# Shaping a minibinder against a ClbS/DfsB family protein

The binder covers a mixed surface on its target, a bacterial ClbS/DfsB family four-helix bundle protein: exposed tryptophan and leucine side chains, polar loops, and several lysines and arginines. All structures and binding outcomes here come from computation rather than experiment.

Target sequence: MTPKNKDELISEIKKHFTTLRKDLEIFPAQLANRKQLEGQIKDTKASVNNLISYLIGRGDLVLKWERNFETPEELQLPEIGFKWNELGNLAQKFYKDYDHLDFSTLKALLRENNISIIKMLENHTNKELYEKARYTKRTFGRLVQLNTSSPYKNIRSRIRKYLKNTDTKK

Starting binder, 69 residues: MEILTIEELKKLIKKYIKELKAKGYENDDDDGYQIFISIYYIDDNNEVHKIDGWFGIEILEFILEELDS

Folding the sequences together gives this model.
Amino acid sequence: MTPKNKDELISEIKKHFTTLRKDLEIFPAQLANRKQLEGQIKDTKASVNNLISYLIGRGDLVLKWERNFETPEELQLPEIGFKWNELGNLAQKFYKDYDHLDFSTLKALLRENNISIIKMLENHTNKELYEKARYTKRTFGRLVQLNTSSPYKNIRSRIRKYLKNTDTKK
Amino acid sequence: MEILTIEELKKLIKKYIKELKAKGYENDDDDGYQIFISIYYIDDNNEVHKIDGWFGIEILEFILEELDS
């Protein structure tokens, strides 16, 4: 469901994070750093740890944008040096940013990132999130959804596919 | 290697959005509904760029918006 207001946005973020977290809690830790999933760039491989790092990075962008809520002209979206069509390259940056952390630590950071985002959203009005465009032609609420609930859902799907294929190869 | 113009790329992205919607995927809310894209294109300044990654409907719509500006 595409959220249309603040309450629906927070509900969608919580829903998809909850399902992702449940899948990560049962995921075998010994597989978490194996580069056996398709990467964000053609002919590359990624690990589950890389995918968690990507989600943390996407959430970090949201929090960075919100810190500049009153000074949007100081931002380049999604990030300095990256366009929206370069998300694969941006994912490589996020993989590197967090590549020193283990599975348990990455899961904890992702949960802290999610909590911070929800807390930030609770401190904004529906008007600020959904009633005018900010940074782009879309509302800030839409930008938050694109960088939180949507990628949570997409990454969960990739993790579930990986486990299914790995069980088949036993 | 085929290098698309911006107009050819927009047409292809719109086609991919239609394909995802035809499968019943209105946005990125449904599990596993992304398309992999690895394509070169040339902009109005004759600079070559690459789109490479997994994309759902919502990010594809953002890319169309960026290409229109």
């Amino acid at each position: 469901m595409t959220p249309k207001n603040k309450d629906e946005l927070i509900s969608e973020i919580k829903k998809h994070f909850t399902t992702l977290r449940k899948d990560l809690e049962i995921f075998p830790a010994q597989l978490a750093n194996r580069k056996q999933l398709e990467g964000q760039i053609k002919d590359t491989k990624a690990s589950v740890n890389n995918l968690i790092s990507y989600l943390i990075g996407r959430g970090d962008l949201v929090l960075k944008w919100e810190r500049n809520f009153e000074t949007p002209e100081e931002l380049q979206l999604p990030e300095i040096g990256f366009k929206w069509n370069e998300l694969g390259n941006l994912a490589q940056k996020f993989y590197k940013d967090y590549d020193h952390l283990d599975f348990s630590t990455l899961k904890a950071l992702l949960r802290e990132n999610n909590i911070s985002i929800i807390k930030m959203l609770e401190n904004h009005t529906n008007k600020e999130l959904y009633e005018k465009a900010r940074y782009t032609k879309r509302t800030f609420g839409r930008l938050v959804q694109l960088n939180t609930s949507s990628p949570y859902k997409n990454i969960r799907s990739r993790i579930r596919k990986y486990l299914k294929n790995t069980d088949t190869k036993k | 290697m085929e290098i698309l113009t911006i107009e050819e790329l927009k047409k292809l992205i719109k086609k991919y959005i239609k394909e995802l919607k035809a499968k019943g995927y209105e946005n990125d809310d449904d599990d596993g509904y992304q398309i992999f894209i690895s394509i070169y294109y040339i902009d109005d300044n004759n600079e070559v760029h690459k789109i490479d990654g997994w994309f759902g409907i919502e990010i594809l719509e953002f890319i169309l918006e960026e290409l229109d500006s």

Each trial changes binder residues in the best design so far, and its changes carry forward only if predicted binding improves.

## The interface rim and the second helix

What happens with Q34E, S38Q and E61K? Predicted binding stays about the same. Originally, loop residue Q34 lies against target N154, first-strand S38 meets target K42, and second-helix E61 forms a salt bridge with target R138. The variant cannot be placed reliably, so why this charge reversal is tolerated remains unclear.

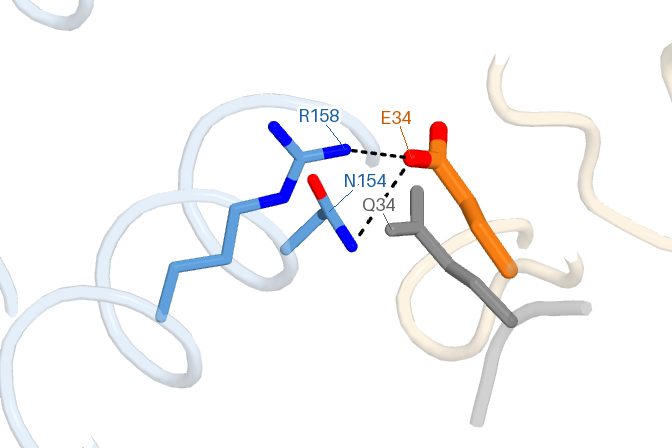
Q34E near target N154 and R158, with the old side chain gray, the new one orange and target residues blue. Each close-up shows one of several predicted models, with close polar atoms joined by dashes; some don't hold up in repeat predictions, and the text doesn't count them.

How do I63F, E65Q and E66Y affect the design? It is predicted to bind worse. On the second helix, I63 and E66 normally touch target W84, while E65 pairs with target R138. The new contacts are uncertain, but added rings might crowd the tryptophan, and glutamine gives up a complementary charge.

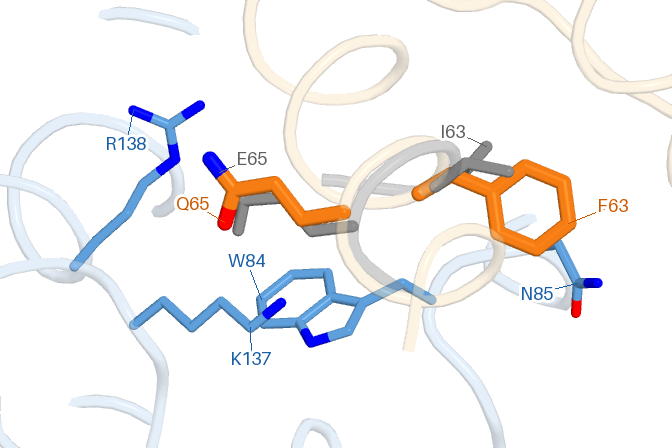
E65Q and I63F laid onto the earlier pose, near target W84, N85 and R138.

What about F55W, E58D and I63V? Expected affinity is essentially unchanged. Loop residue F55 only grazes target W84 and N85, which I63 contacts more fully, and helical E58 forms a salt bridge with target R142. Each change preserves chemical character, which may explain the tolerance, though the variant's placement is uncertain.

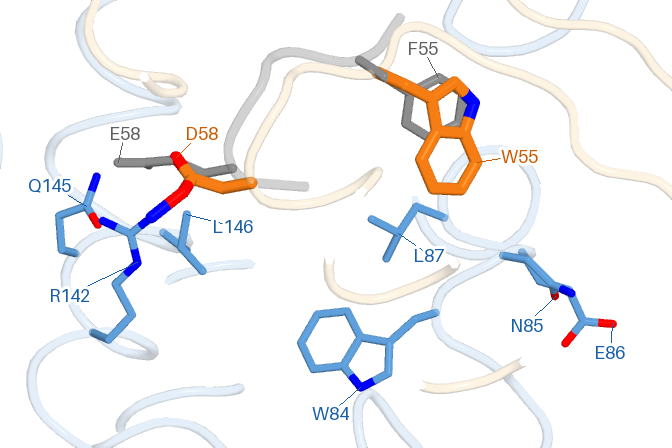
E58D and F55W with target W84, N85, R142 and L146.

What follows from G32K, F62H and I63Y? These changes are expected to reduce affinity. The G32 loop backbone originally hydrogen-bonds to target S157, and helical F62 nestles among target W84, R138, L143 and L146. No dependable arrangement emerges, but polar histidine and a bulky neighboring tyrosine may suit this largely nonpolar patch poorly.

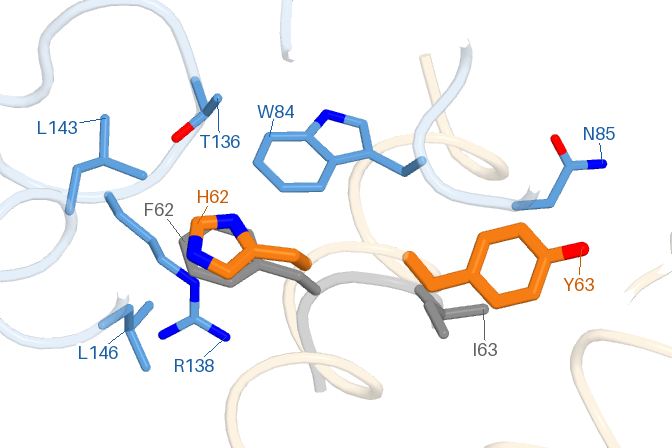
F62H and I63Y near target W84, R138, L143 and L146.

How does I63Y fare alongside D28E and E66G? The variant is predicted to bind worse, so the starting design stays. Loop residue D28 has little target contact, whereas I63 and E66 both rest against target W84. Enlarging one side chain and deleting the other may spoil that fit, although the resulting contacts are unresolved.

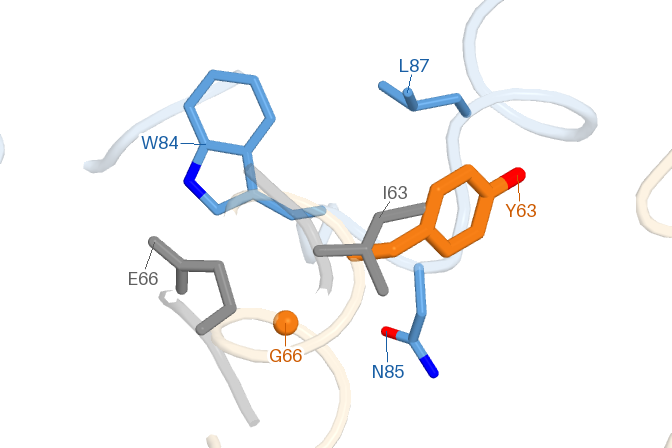
I63Y and E66G beside target W84, N85 and L87.

## The strands and their neighbors

What do Y25H, Q34E and D52N do together? They are expected to enhance affinity greatly, and all three carry forward. On the second strand, D52 contacted target I41 and K42. N52 instead makes backbone hydrogen bonds with target N85, L87 and G88, and also bonds to target N89. A neutral amide may settle more easily here than a charged carboxylate, though no trial isolates it. In the loops, position 25 still lacks a steady contact and position 34 stays against target N154.

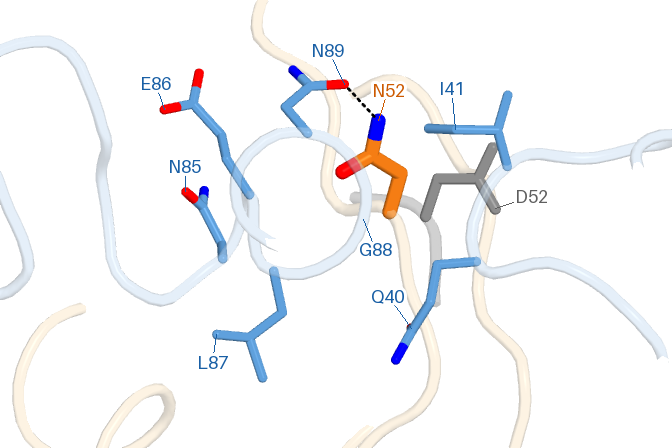
D52N among target I41, N85, L87, G88 and N89.

Where do N52P, F55S and F62D lead? Predicted binding is far worse. Proline lacks the backbone hydrogen that N52 can donate, serine removes the F55 ring now lying against target N85 and L87, and aspartate puts charge where F62 met target W84. Any could contribute, since the variant has no trustworthy placement.

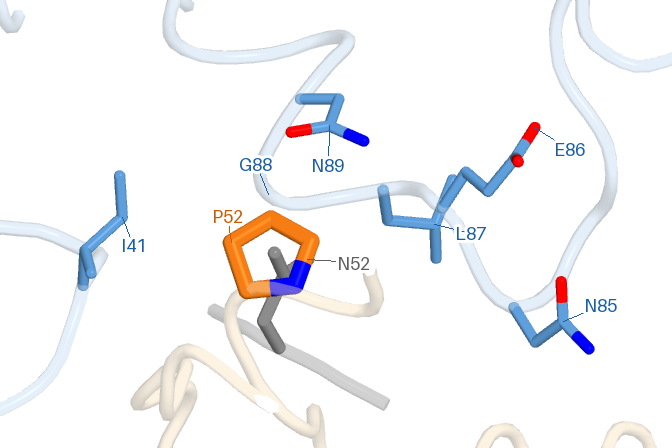
N52P near target N85, L87, G88 and N89.

What is the effect of I35P, F36L and I51V? This design is predicted to bind better and becomes the best design so far. First-strand L36 keeps contact with target Q40 and K42 while trading target I41 for E38. Second-strand V51 still meets target N85. P35 only brushes target R158 but may stiffen its loop, where E34 gains hydrogen bonds to target N154 and D30 switches its salt bridge from target K15 to K153.

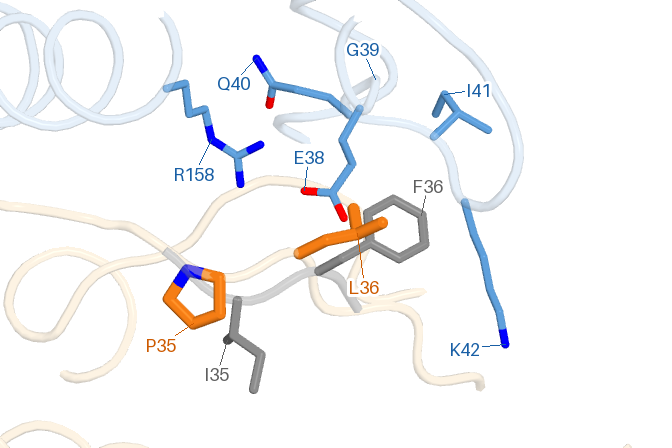
F36L and I35P with target E38, Q40, K42 and R158.

How does the binder respond to V51P, F55W and F62K? Expected affinity falls sharply. The new geometry is uncertain, but proline could distort the strand beside target N85, and lysine brings like charge toward target R138, formerly against F62. F55W enlarges the ring beside target N85 and L87, with unknown individual effect.

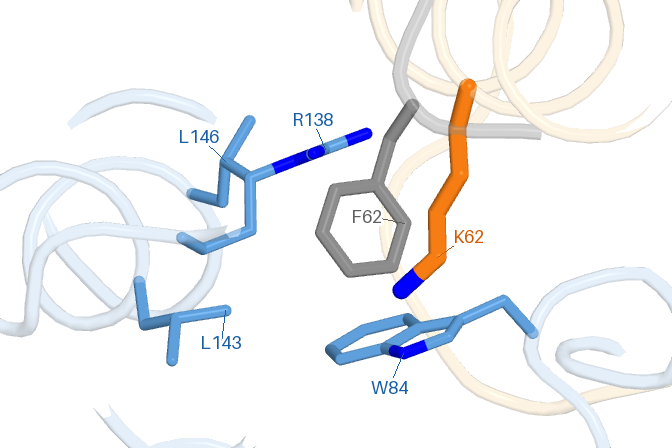
F62K laid onto the earlier pose, near target W84, R138, L143 and L146.

## The acidic loop and surrounding contacts

What comes of the loop changes E26K, Y33L and E34M? The design is predicted to bind worse. L33 still touches target R158 but loses tyrosine's hydrogen bond to it. M34 keeps its backbone bonds yet loses the side-chain bond to target N154. These polar losses may matter, while position 26 has no steady contact in either form.

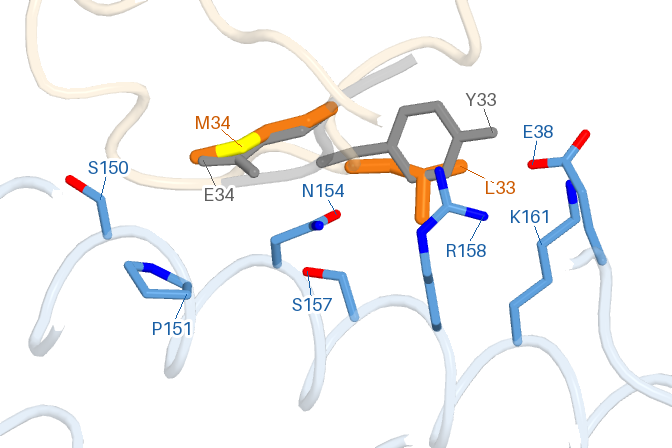
E34M and Y33L near target S150, N154, S157 and R158.

And if Y33L accompanies Y41N and F62M? A large drop in affinity is predicted. The binder shifts: L33 leaves target R158, E34 loses its hydrogen bonds to target N154, and D30 its salt bridge to target K153. First-strand position 41 remains peripheral. M62 still reaches target W84 and R138, but its flexible chain may anchor the helix less well than a ring.

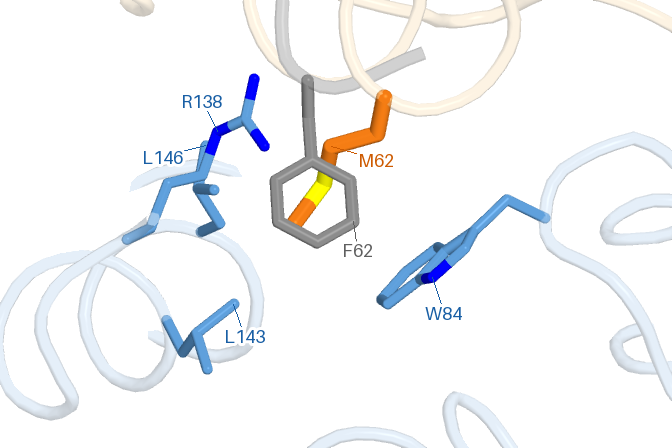
F62M among target W84, R138, L143 and L146.

What results from G32Q, E34M and E66A? They are expected to reduce affinity. Q32 gains packing against target K153, but D30's salt bridge to that lysine disappears, and M34 makes no hydrogen bond to target N154. Helical E66 had little contact to lose here, so the loop's polar losses seem the likelier cause.

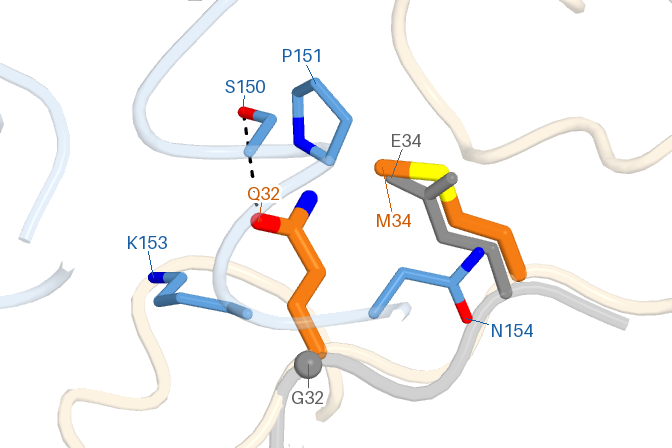
E34M and G32Q beside target S150, K153 and N154.

How do D30F, E34P and Y41W compare with the best design so far? The variant is predicted to bind much worse. F30 cannot form a salt bridge with target K153, P34 scarcely reaches target N154, and W41 loses a faint contact with target N85. D29 takes over the lysine pairing, apparently without making up the difference.

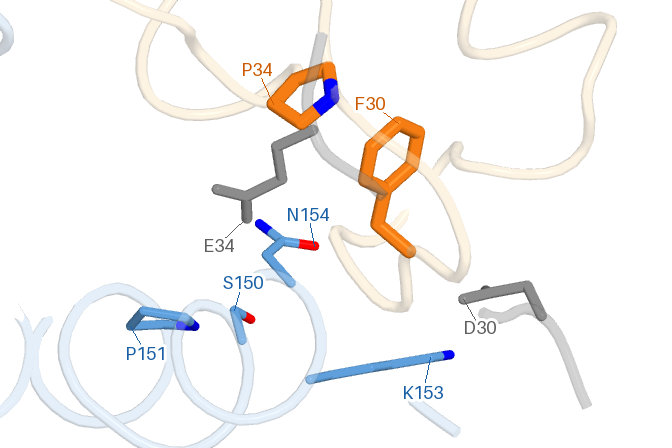
E34P and D30F near target S150, K153 and N154.

What happens with E26D, N27V and S38Q? They are expected to enhance affinity, and all are kept. The longer Q38 reaches the backbone of target K42 with a hydrogen bond that serine lacked. V27 bonds to target T2 and R142 through its backbone, suggesting an effect on loop shape, while D26 has no steady partner. E58 also regains its salt bridge with target R142. The individual contributions cannot be separated.

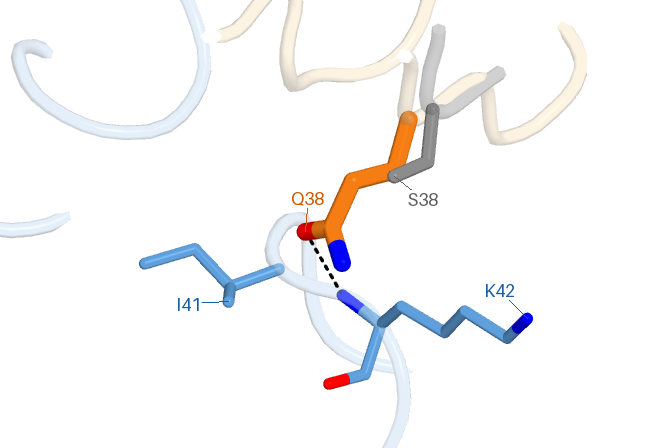
S38Q beside target I41 and K42.

What do D28E, L36G and E66L bring? Predicted binding becomes far worse. E28 bonds to the backbone of target M1 but sits near target E12, where like charges may repel. G36 gives up most of leucine's packing against target E38, Q40 and K42. L66 still touches target W84 but loses the hydrogen bond E66 made to that residue's backbone.

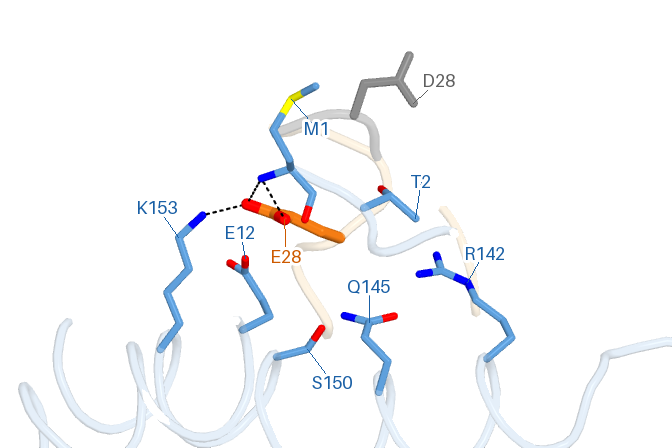
D28E near target M1, T2 and E12, with the old binder laid onto the new pose.

How does the design fare with D29T, D30Y and E34Y? It is predicted to bind worse. T29 loses a backbone bond to target T2. D30 had linked target M1, T2, Q145, S150 and K153, whereas Y30 retains only a backbone bond to the lysine. Y34 still contacts target N154 and R158, but without a side-chain hydrogen bond. Acidic side chains probably suit this polar patch better than rings.

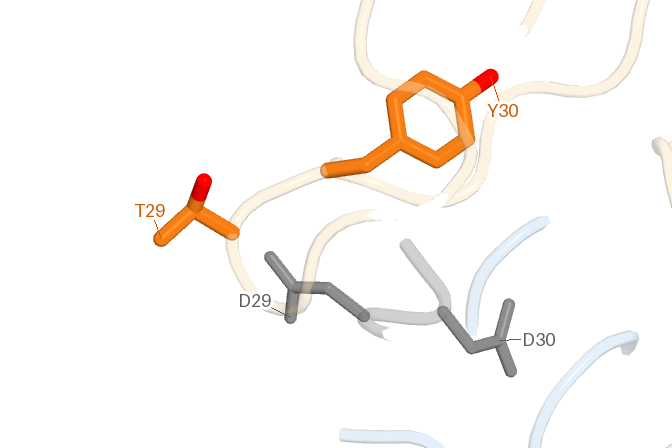
D30Y and D29T, with the old binder laid onto the new pose.

## The whole interface

The best design overall carries Y25H, E26D, N27V, Q34E, I35P, F36L, S38Q, I51V and D52N. It is predicted to bind far better than the start, with a confidently modelled interface.

Final sequence: MEILTIEELKKLIKKYIKELKAKGHDVDDDDGYEPLIQIYYIDDNNEVHKVNGWFGIEILEFILEELDS

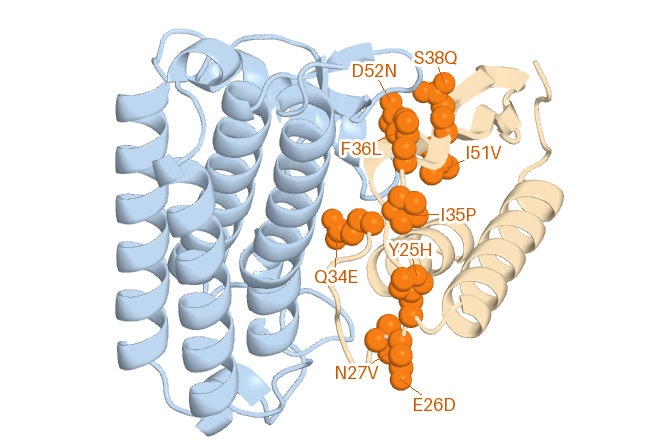
The final complex, with the target pale blue, the binder pale orange and side chains that differ from the start as orange spheres.

Because changes came in groups, preferences at single positions are inferences. In the binder's acidic loop, the predictions favor D30 facing target K153 and E34 hydrogen-bonding to target N154. Along the strands, they favor leucine at 36, glutamine at 38 and neutral asparagine at 52, beside target N85 to N89. Binder W54, never varied, packs broadly against target residues including L51, Y54 and I155. On the second helix, they favor keeping nonpolar F62 and I63 against target W84, flanked by glutamates that meet target R138 and R142.

The predictions disfavor combinations that put charge at binder position 62, aromatic bulk at 30 or 63, glycine at 36, or proline at 34, 51 or 52, as well as those that trade the loop's hydrogen bonds for nonpolar packing.